# Fitting a nanobody to a helix and strand surface of a Clostridium protein

The site on the target, a CXXX repeat peptide modification system protein from Clostridium, posed a mixed chemical problem. Its helices displayed aromatic side chains among polar and charged ones, while an adjacent strand offered backbone groups for hydrogen bonding. A binder had to cover the nonpolar surface without leaving buried polar groups unpaired. Every structure and binding outcome described here came from computation rather than experiment.

Target sequence: MIKLGNINEDEKREILIIYERIMGLNELSLTLDTFKITDYEKKGFQNKIDIEKEKANSKYNIWWSEKIDKYKWESCKNSNWTIDFITNEVFLIEKQ

Starting nanobody: QVQLQESGGGLVQAGGSLRLSCAASGNTFSESLPGWYRQAPGKEREFVASISSIGITYYADSVKGRFTISRDNAKNTVYLQMNSLKPEDTAVYYCAVFINNVGHGISLNGYWGQGTQVTVSS

The predicted pose of the binder on its target:
């Protein structure tokens, strides 16, 4: 685990909004089976959730790509980048 | 685990064209952010282009209007069409694929290919 640097507070806010959107959509998808709705209605809700997840996932990946390029963070063949929200520190874990 | 293989590099005269391909293993490609990066000798790696899972494209200013990125999710492949090539485009071109990992906090998985040499002669 290697410390790469920090994000600023604006960058933290940006990624938290996207992250919380993804987590909220995942939770919504898990609860669909608890509603008394037809299979047709469930399919419709799941399709809308899937579309919104694709949009949020795209924003998430782009945010990371932009920061990795902006800060020139180190990469390896198999990388895992992660953020500590308490310290705003960014770490690289090399995966083999 | 994702493995990437670039192809299509080579030697070309200035003004010429090349098409790079990057084939990815695994079944998560459709959700990923594939892209191209390049590194010339003695320089830092730089972003070239990427294409989101919903089809939005991004380009470095130095390649806009000359390079076009595309993806084929059925073949797990991303392409870079490079037109109007210049000597300053000479570099090793790397394919990279980024995949979110939100189940483990705010993190991203990144996978890189071995690179393919592009050489543009004057």
């Amino acid at each position: 685990m290697i410390k790469l640097g920090n994000i600023n507070e604006d960058e933290k806010r940006e990624i938290l909004i996207i992250y919380e959107r993804i987590m909220g959509l995942n939770e919504l998808s898990l609860t669909l089976d608890t509603f008394k709705i037809t299979d047709y209605e469930k399919k419709g809700f799941q399709n809308k959730i899937d579309i919104e997840k694709e949009k949020a996932n795209s924003k998430y990946n782009i945010w990371w790509s932009e920061k990795i390029d902006k800060y020139k963070w180190e990469s390896c063949k198999n990388s895992n980048w992660t953020i500590d929200f308490i310290t705003n520190e960014v770490f690289l874990i090399e995966k083999q | 685990q994702v493995q990437l293989q670039e192809s299509g590099g080579g030697l070309v005269q200035a003004g010429g064209s090349l098409r790079l391909s990057c084939a990815a293993s695994g079944n998560t490609f459709s959700e990923s952010l594939p892209g191209w990066y390049r590194q010339a000798p003695g320089k830092e790696r730089e972003f070239v282009a990427s294409i989101s899972s919903i089809g939005i494209t991004y380009y470095a200013d130095s390649v806009k209007g000359r390079f076009t990125i595309s993806r084929d999710n059925a073949k797990n492949t991303v392409y870079l069409q490079m037109n109007s090539l210049k000597p300053e485009d000479t570099a090793v071109y790397y394919c990279a694929v980024f995949i979110n990992n939100v189940g483990h906090g705010i993190s991203l998985n990144g996978y890189w290919g071995q690179g393919t040499q592009v050489t543009v002669s004057s």

Residues were numbered sequentially along each chain, without an antibody numbering scheme. Initially, CDR1 and CDR2 lay along the target helix bearing E54 to I62, and CDR3 reached from the helices to the target strand around W81. Each round introduced mutations into the best design so far, called the template.

## CDR3 at the strand edge

Round 1 tested L108V. Binder L108 had rested against target Y60, N61, W64 and W81 and paired with the backbone of W81. Set against the template, the variant was predicted to bind better, and it became the new template. V108 retained target W64, W81 and the pairing, and its backbone gained a hydrogen bond to target N80, while binder F98 reached target I68. The preference of β-branched valine for an extended backbone may have outweighed the lost packing.

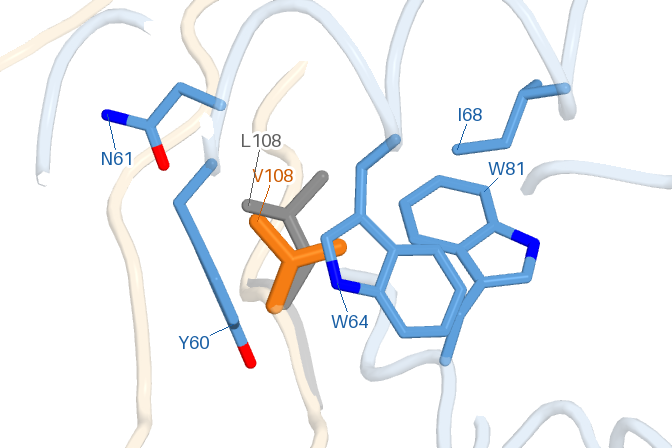
L108V beside target Y60, N61, W64 and W81, with the old side chain gray, the new one orange and target residues blue. Each close-up shows one of several predicted models, with close polar atoms joined by dashes; the text follows the consensus of the predictions, so the two can differ.

## CDR2 along the helix

Round 2 introduced S53Q at a serine that had only grazed target E54, N57 and S58. In this variant, the modelled interaction was greatly weakened. Q53 merely brushed target E54, and binder E31 and S52 lost their hydrogen bonds to the helix. The longer side chain probably unsettled its neighbours without finding a partner of its own.

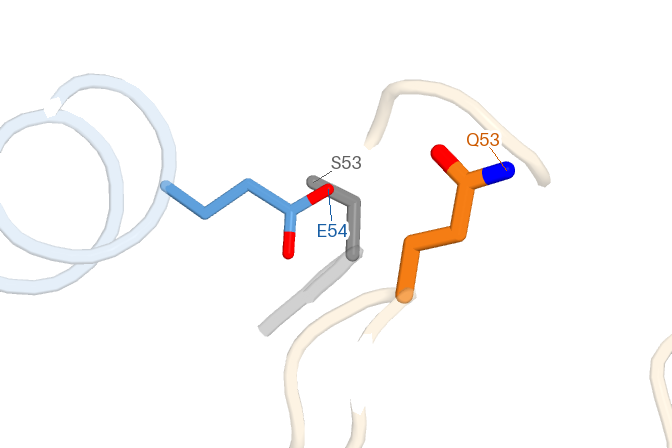
S53Q near target E54, with the old binder laid onto the new pose.

In round 3, S52R replaced a serine that had hydrogen-bonded to target S58. With this mutation, the predicted association deteriorated sharply. The arginine could not be placed reliably, so its contacts were unknown. A long, charged side chain may have been unable to occupy a space suited to a small hydroxyl.

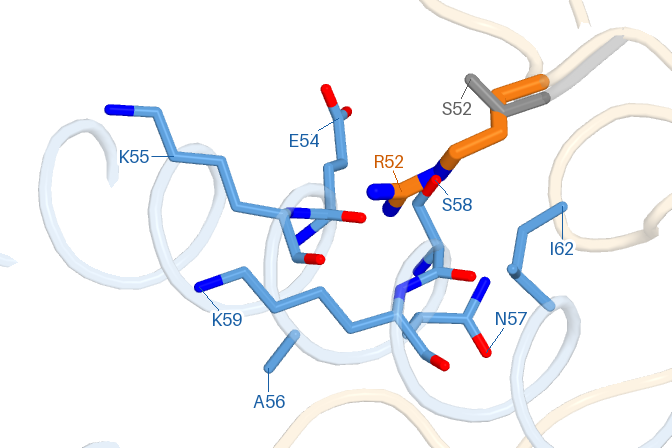
S52R laid onto the earlier design's pose, near target E54, K55, S58 and I62.

## CDR3 and CDR1 across the helices and strand

Round 4 made I106E. Binder I106 had nestled against target Y19, Y60 and F85, with backbone hydrogen bonds to target T82 and I83. With glutamate included, the binder was expected to fall far short of the template. Of those contacts, E106 kept only the one with target F85. A carboxylate was probably costly to bury among aromatic rings and may have drawn the loop off the strand.

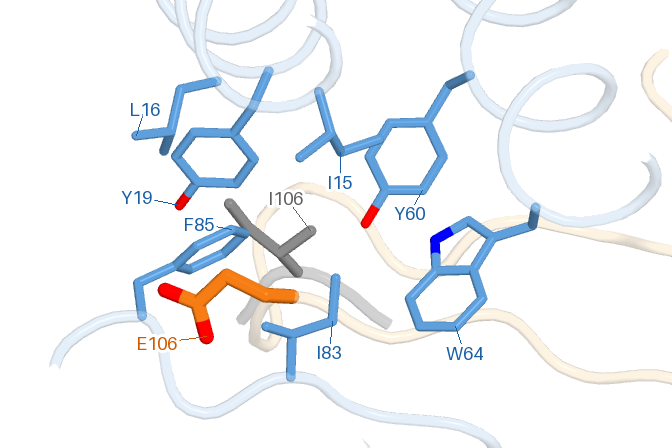
I106E among target Y19, Y60, I83 and F85.

Round 5 combined L33V and N100T. Binder L33 had touched target N61 and I62, while binder N100 had lain against target Y60 and hydrogen-bonded to target N57 and N61. The pair appeared to leave computed affinity much lower. V33 scarcely reached the helix, T100 kept target Y60 and N61 but lost N57, and binder R45 lost its hydrogen bonds to target K72 and S75. Both replacements may have been too short, although their effects could not be separated.

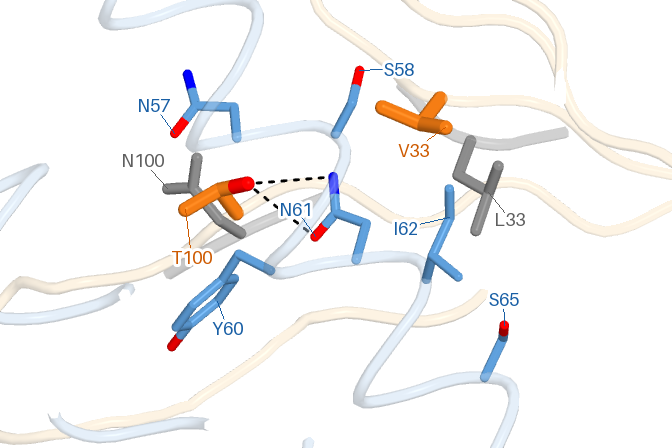
N100T and L33V beside target N57, Y60, N61 and I62.

Round 6 paired F98A with I106L. Binder F98 had covered target S65, I68 and W81, and binder I106 had met target Y19, Y60 and F85. The predicted consequence was much poorer binding, and no dependable arrangement of the complex emerged. Removing the ring, shifting the branch point at position 106, or both could have spoiled the fit.

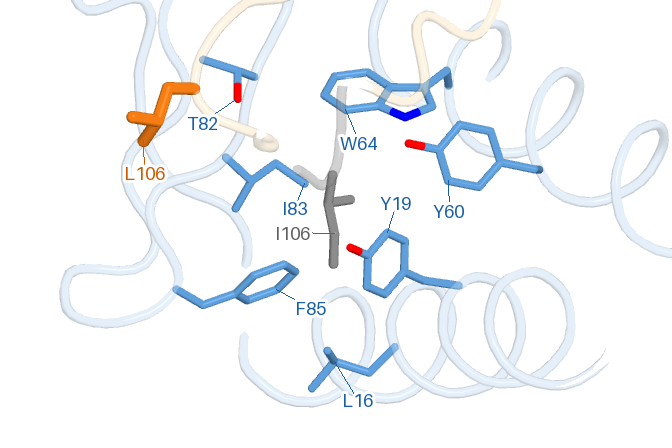
I106L laid onto the earlier design's pose, among target Y19, Y60, I83 and F85.

In round 7, S107V changed a serine that had touched target T82 and made a backbone hydrogen bond to target Y60. Compared with the template, its computed binding was far inferior. The valine's placement was uncertain, but a branched, nonpolar group may have crowded a position suited to a small polar one.

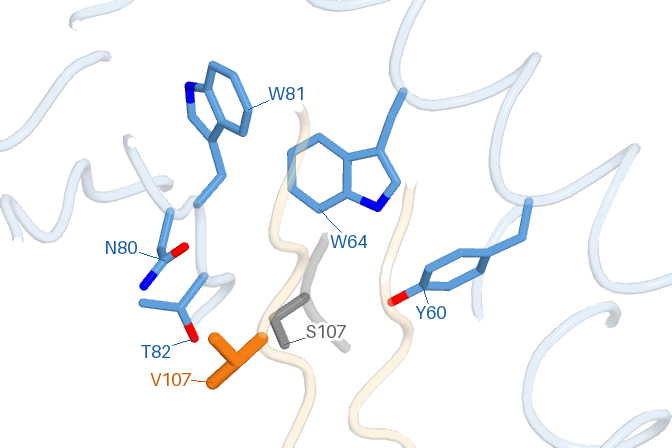
S107V near target Y60, N80, W81 and T82.

Round 8 tested Y111R, where the tyrosine had leaned on target N78. The predicted interaction was severely weakened. The model did not settle on a trustworthy binding geometry, leaving the cause unclear. A flat ring may have supported this end of CDR3 better than a flexible cation could.

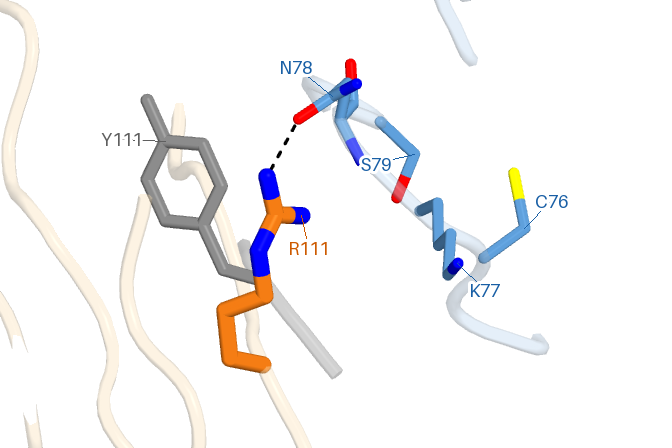
Y111R beside target C76, K77, N78 and S79.

Round 9 applied F98N to the ring lying over target S65, I68 and W81. With asparagine there, the modelled association deteriorated markedly. New contacts could not be assigned with confidence. A small amide presumably could not replace the broad nonpolar face of phenylalanine, a reading consistent with the earlier variant containing F98A.

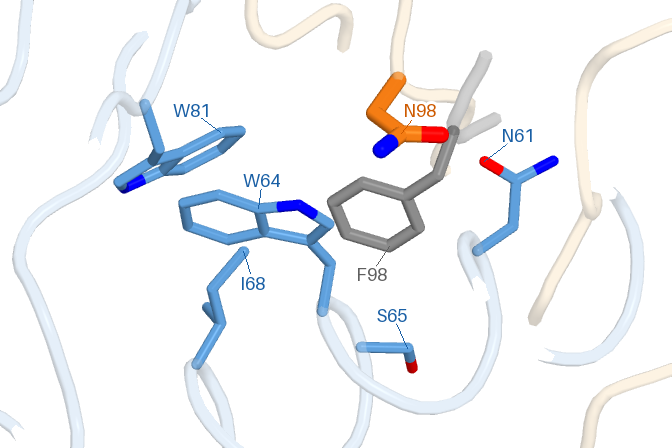
F98N laid onto the earlier design's pose, near target W64, S65, I68 and W81.

Round 10 introduced V102W at a valine that had contacted target Y19, I22, M23 and Y60. Carrying tryptophan, the binder was expected to underperform the template. W102 kept target I22 and M23 but lost the tyrosines, suggesting that the indole was too bulky to settle into the same patch.

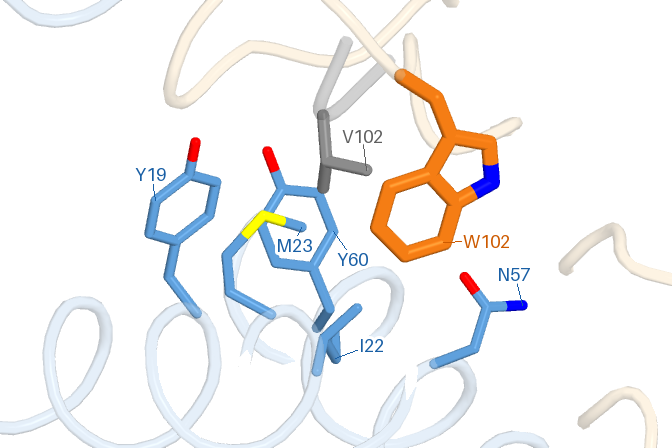
V102W beside target Y19, I22, M23 and Y60.

In round 11, G110L added a side chain to a glycine that had paired with the backbone of target S79. The mutation appeared to leave predicted affinity higher, and it joined L108V in the template. L110 preserved the pairing and lay against target W81, while binder F98 exchanged that tryptophan for target N61 and W64. Leucine probably filled vacant space and allowed the phenylalanine to engage the helix more fully.

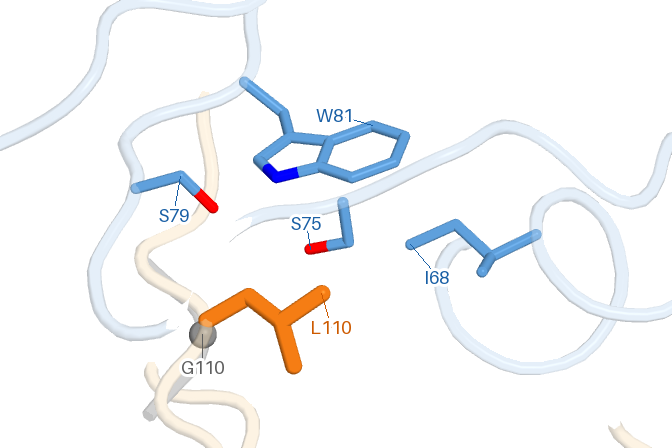
G110L near target I68, S75, S79 and W81.

## CDR1 and the flanks of the CDR3 contact

Round 12 examined E31R, at a glutamate whose backbone had hydrogen-bonded to target N57. Computed binding worsened as a result. The backbone of R31 bonded to target N57 and N61, and binder S53 gained a hydrogen bond to target E54, but the arginine formed no salt bridge. Binder S107 meanwhile lost its hydrogen bonds to target N80 and W81, which may have outweighed the gains.

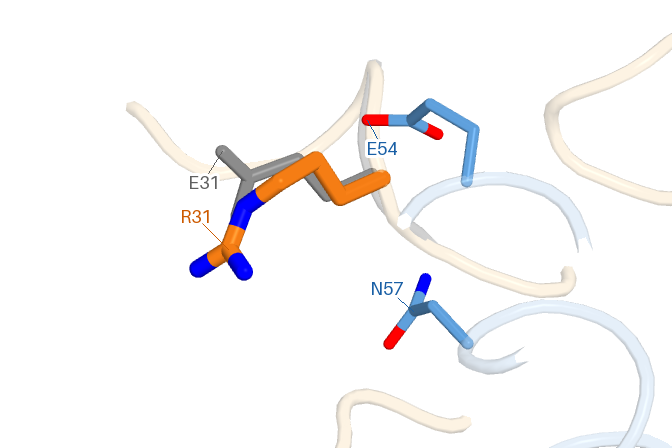
E31R near target E54 and N57.

Round 13 made V102S, replacing the valine that touched target Y19, I22, M23 and Y60. Its predicted binding was about the same as that of the template, which was retained. S102 stayed against the target tyrosines and gave up I22 and M23. Together with V102W, this suggested that the aliphatic contacts mattered less than a compact fit beside the rings.

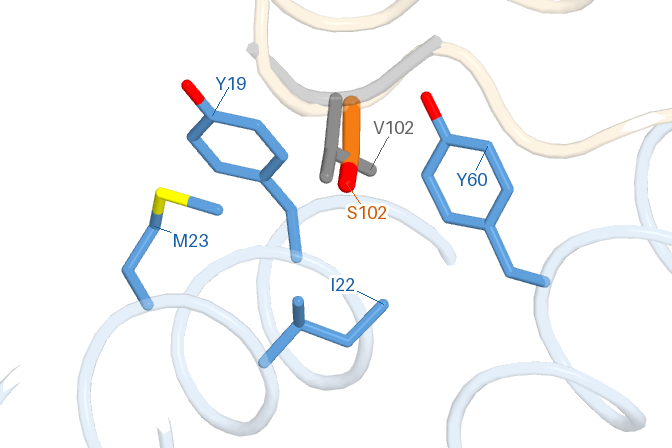
V102S beside target Y19, I22, M23 and Y60.

Round 14 combined V102I and L110I. Binder V102 had occupied that same patch, and binder L110 had touched target W81 while pairing with target S79. In this variant, the modelled interaction was weakened. I102 lost target M23, whereas I110 kept its partners and added target I68. Binder I106 and S107 both lost contacts with the target strand, which may explain the decline, but neither mutation could be singled out.

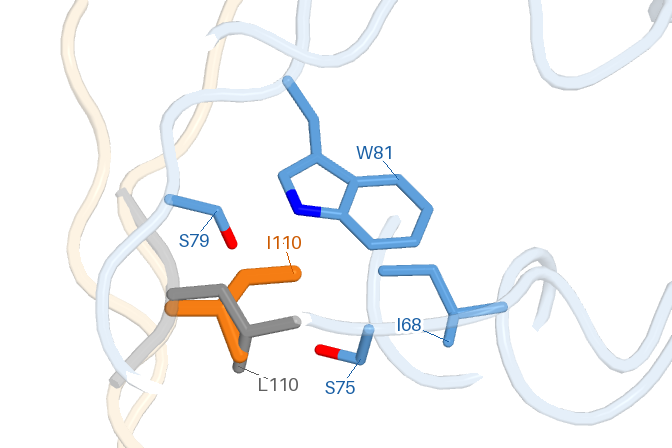
L110I near target I68, S75, S79 and W81.

Round 15 brought together E31R and V102S. The backbone of binder E31 had bonded to target N57, and binder V102 had met target Y19, I22, M23 and Y60. With both mutations, the predicted association improved, and both entered the template. R31 now formed a salt bridge with target E54, binder S53 hydrogen-bonded to the same glutamate, and S102 kept the target tyrosines. Neither mutation had helped alone, so the benefit belonged to the combination. The smaller residue at 102 may have permitted a shift that brought the opposite charges together.

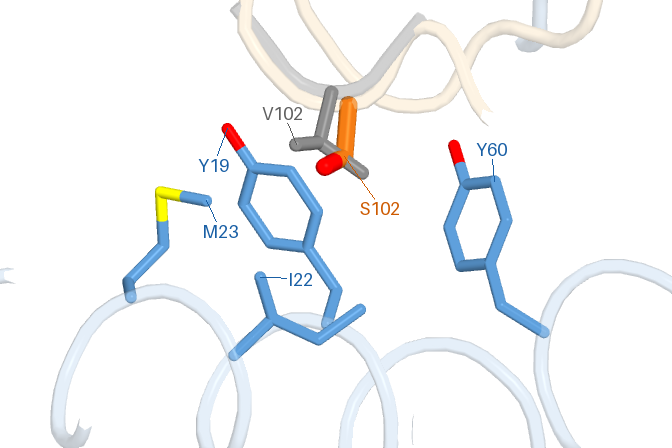
V102S in the double variant, with target Y19, I22, M23 and Y60.

Round 16 tested G105I, at a glycine in only glancing contact with target Y19 and Y60. With isoleucine present, the binder was expected to trail the template by a wide margin. I105 hardly engaged target Y19 and T82, while the R31 salt bridge disappeared, binder S102 left target Y60, and binder I106 stopped packing against target I83. Glycine probably allowed a loop shape that a β-branched residue could not adopt.

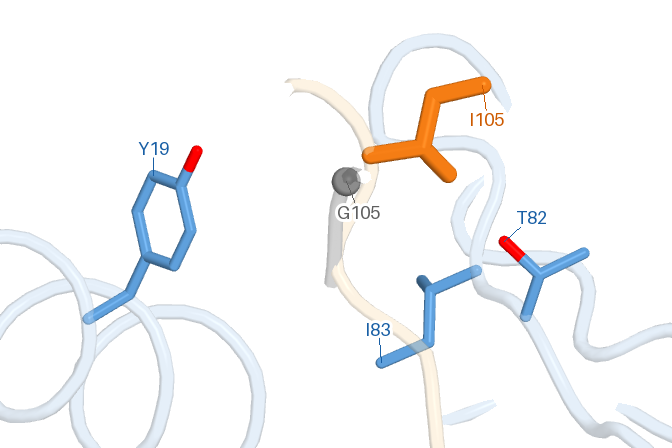
G105I near target Y19, T82 and I83.

## The whole interface

The best design came from round 15 and carried E31R, V102S, L108V and G110L. It was predicted to bind far better than the starting nanobody, with a confidently modelled interface.

Final nanobody: QVQLQESGGGLVQAGGSLRLSCAASGNTFSRSLPGWYRQAPGKEREFVASISSIGITYYADSVKGRFTISRDNAKNTVYLQMNSLKPEDTAVYYCAVFINNSGHGISVNLYWGQGTQVTVSS

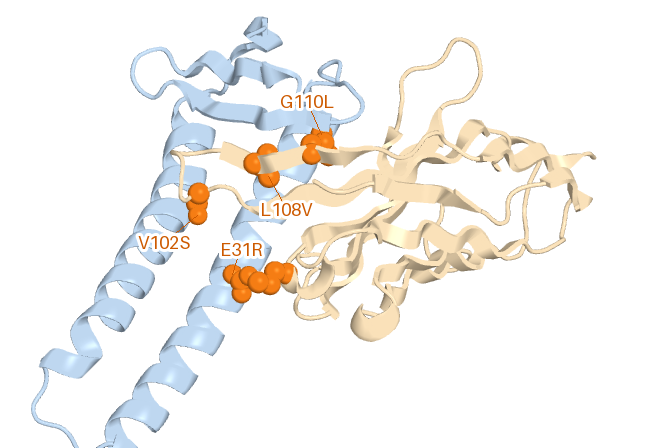
The final complex, with the target pale blue, the binder pale orange and side chains that differ from the start as orange spheres.

The predictions favored a CDR3 that paired its backbone with target S79, W81 and I83 while laying well-fitted nonpolar side chains on the nearby aromatics. In the binder, this meant isoleucine at 106, valine at 108 and leucine at 110, with phenylalanine at 98 against the helix and tyrosine at 111 beside target N78. Small residues were preferred around this core: serine at binder positions 52, 53 and 107, and glycine at 105. Arginine at binder position 31, facing target E54, was favored only together with serine at 102.

The predictions disfavored a charge at binder position 106, loss of the rings at 98 or 111, larger side chains at 52, 53, 102, 105 or 107, and shortening binder L33 and N100 together. Added bulk was favored at position 110, where it reached target W81 and left the backbone pairing intact.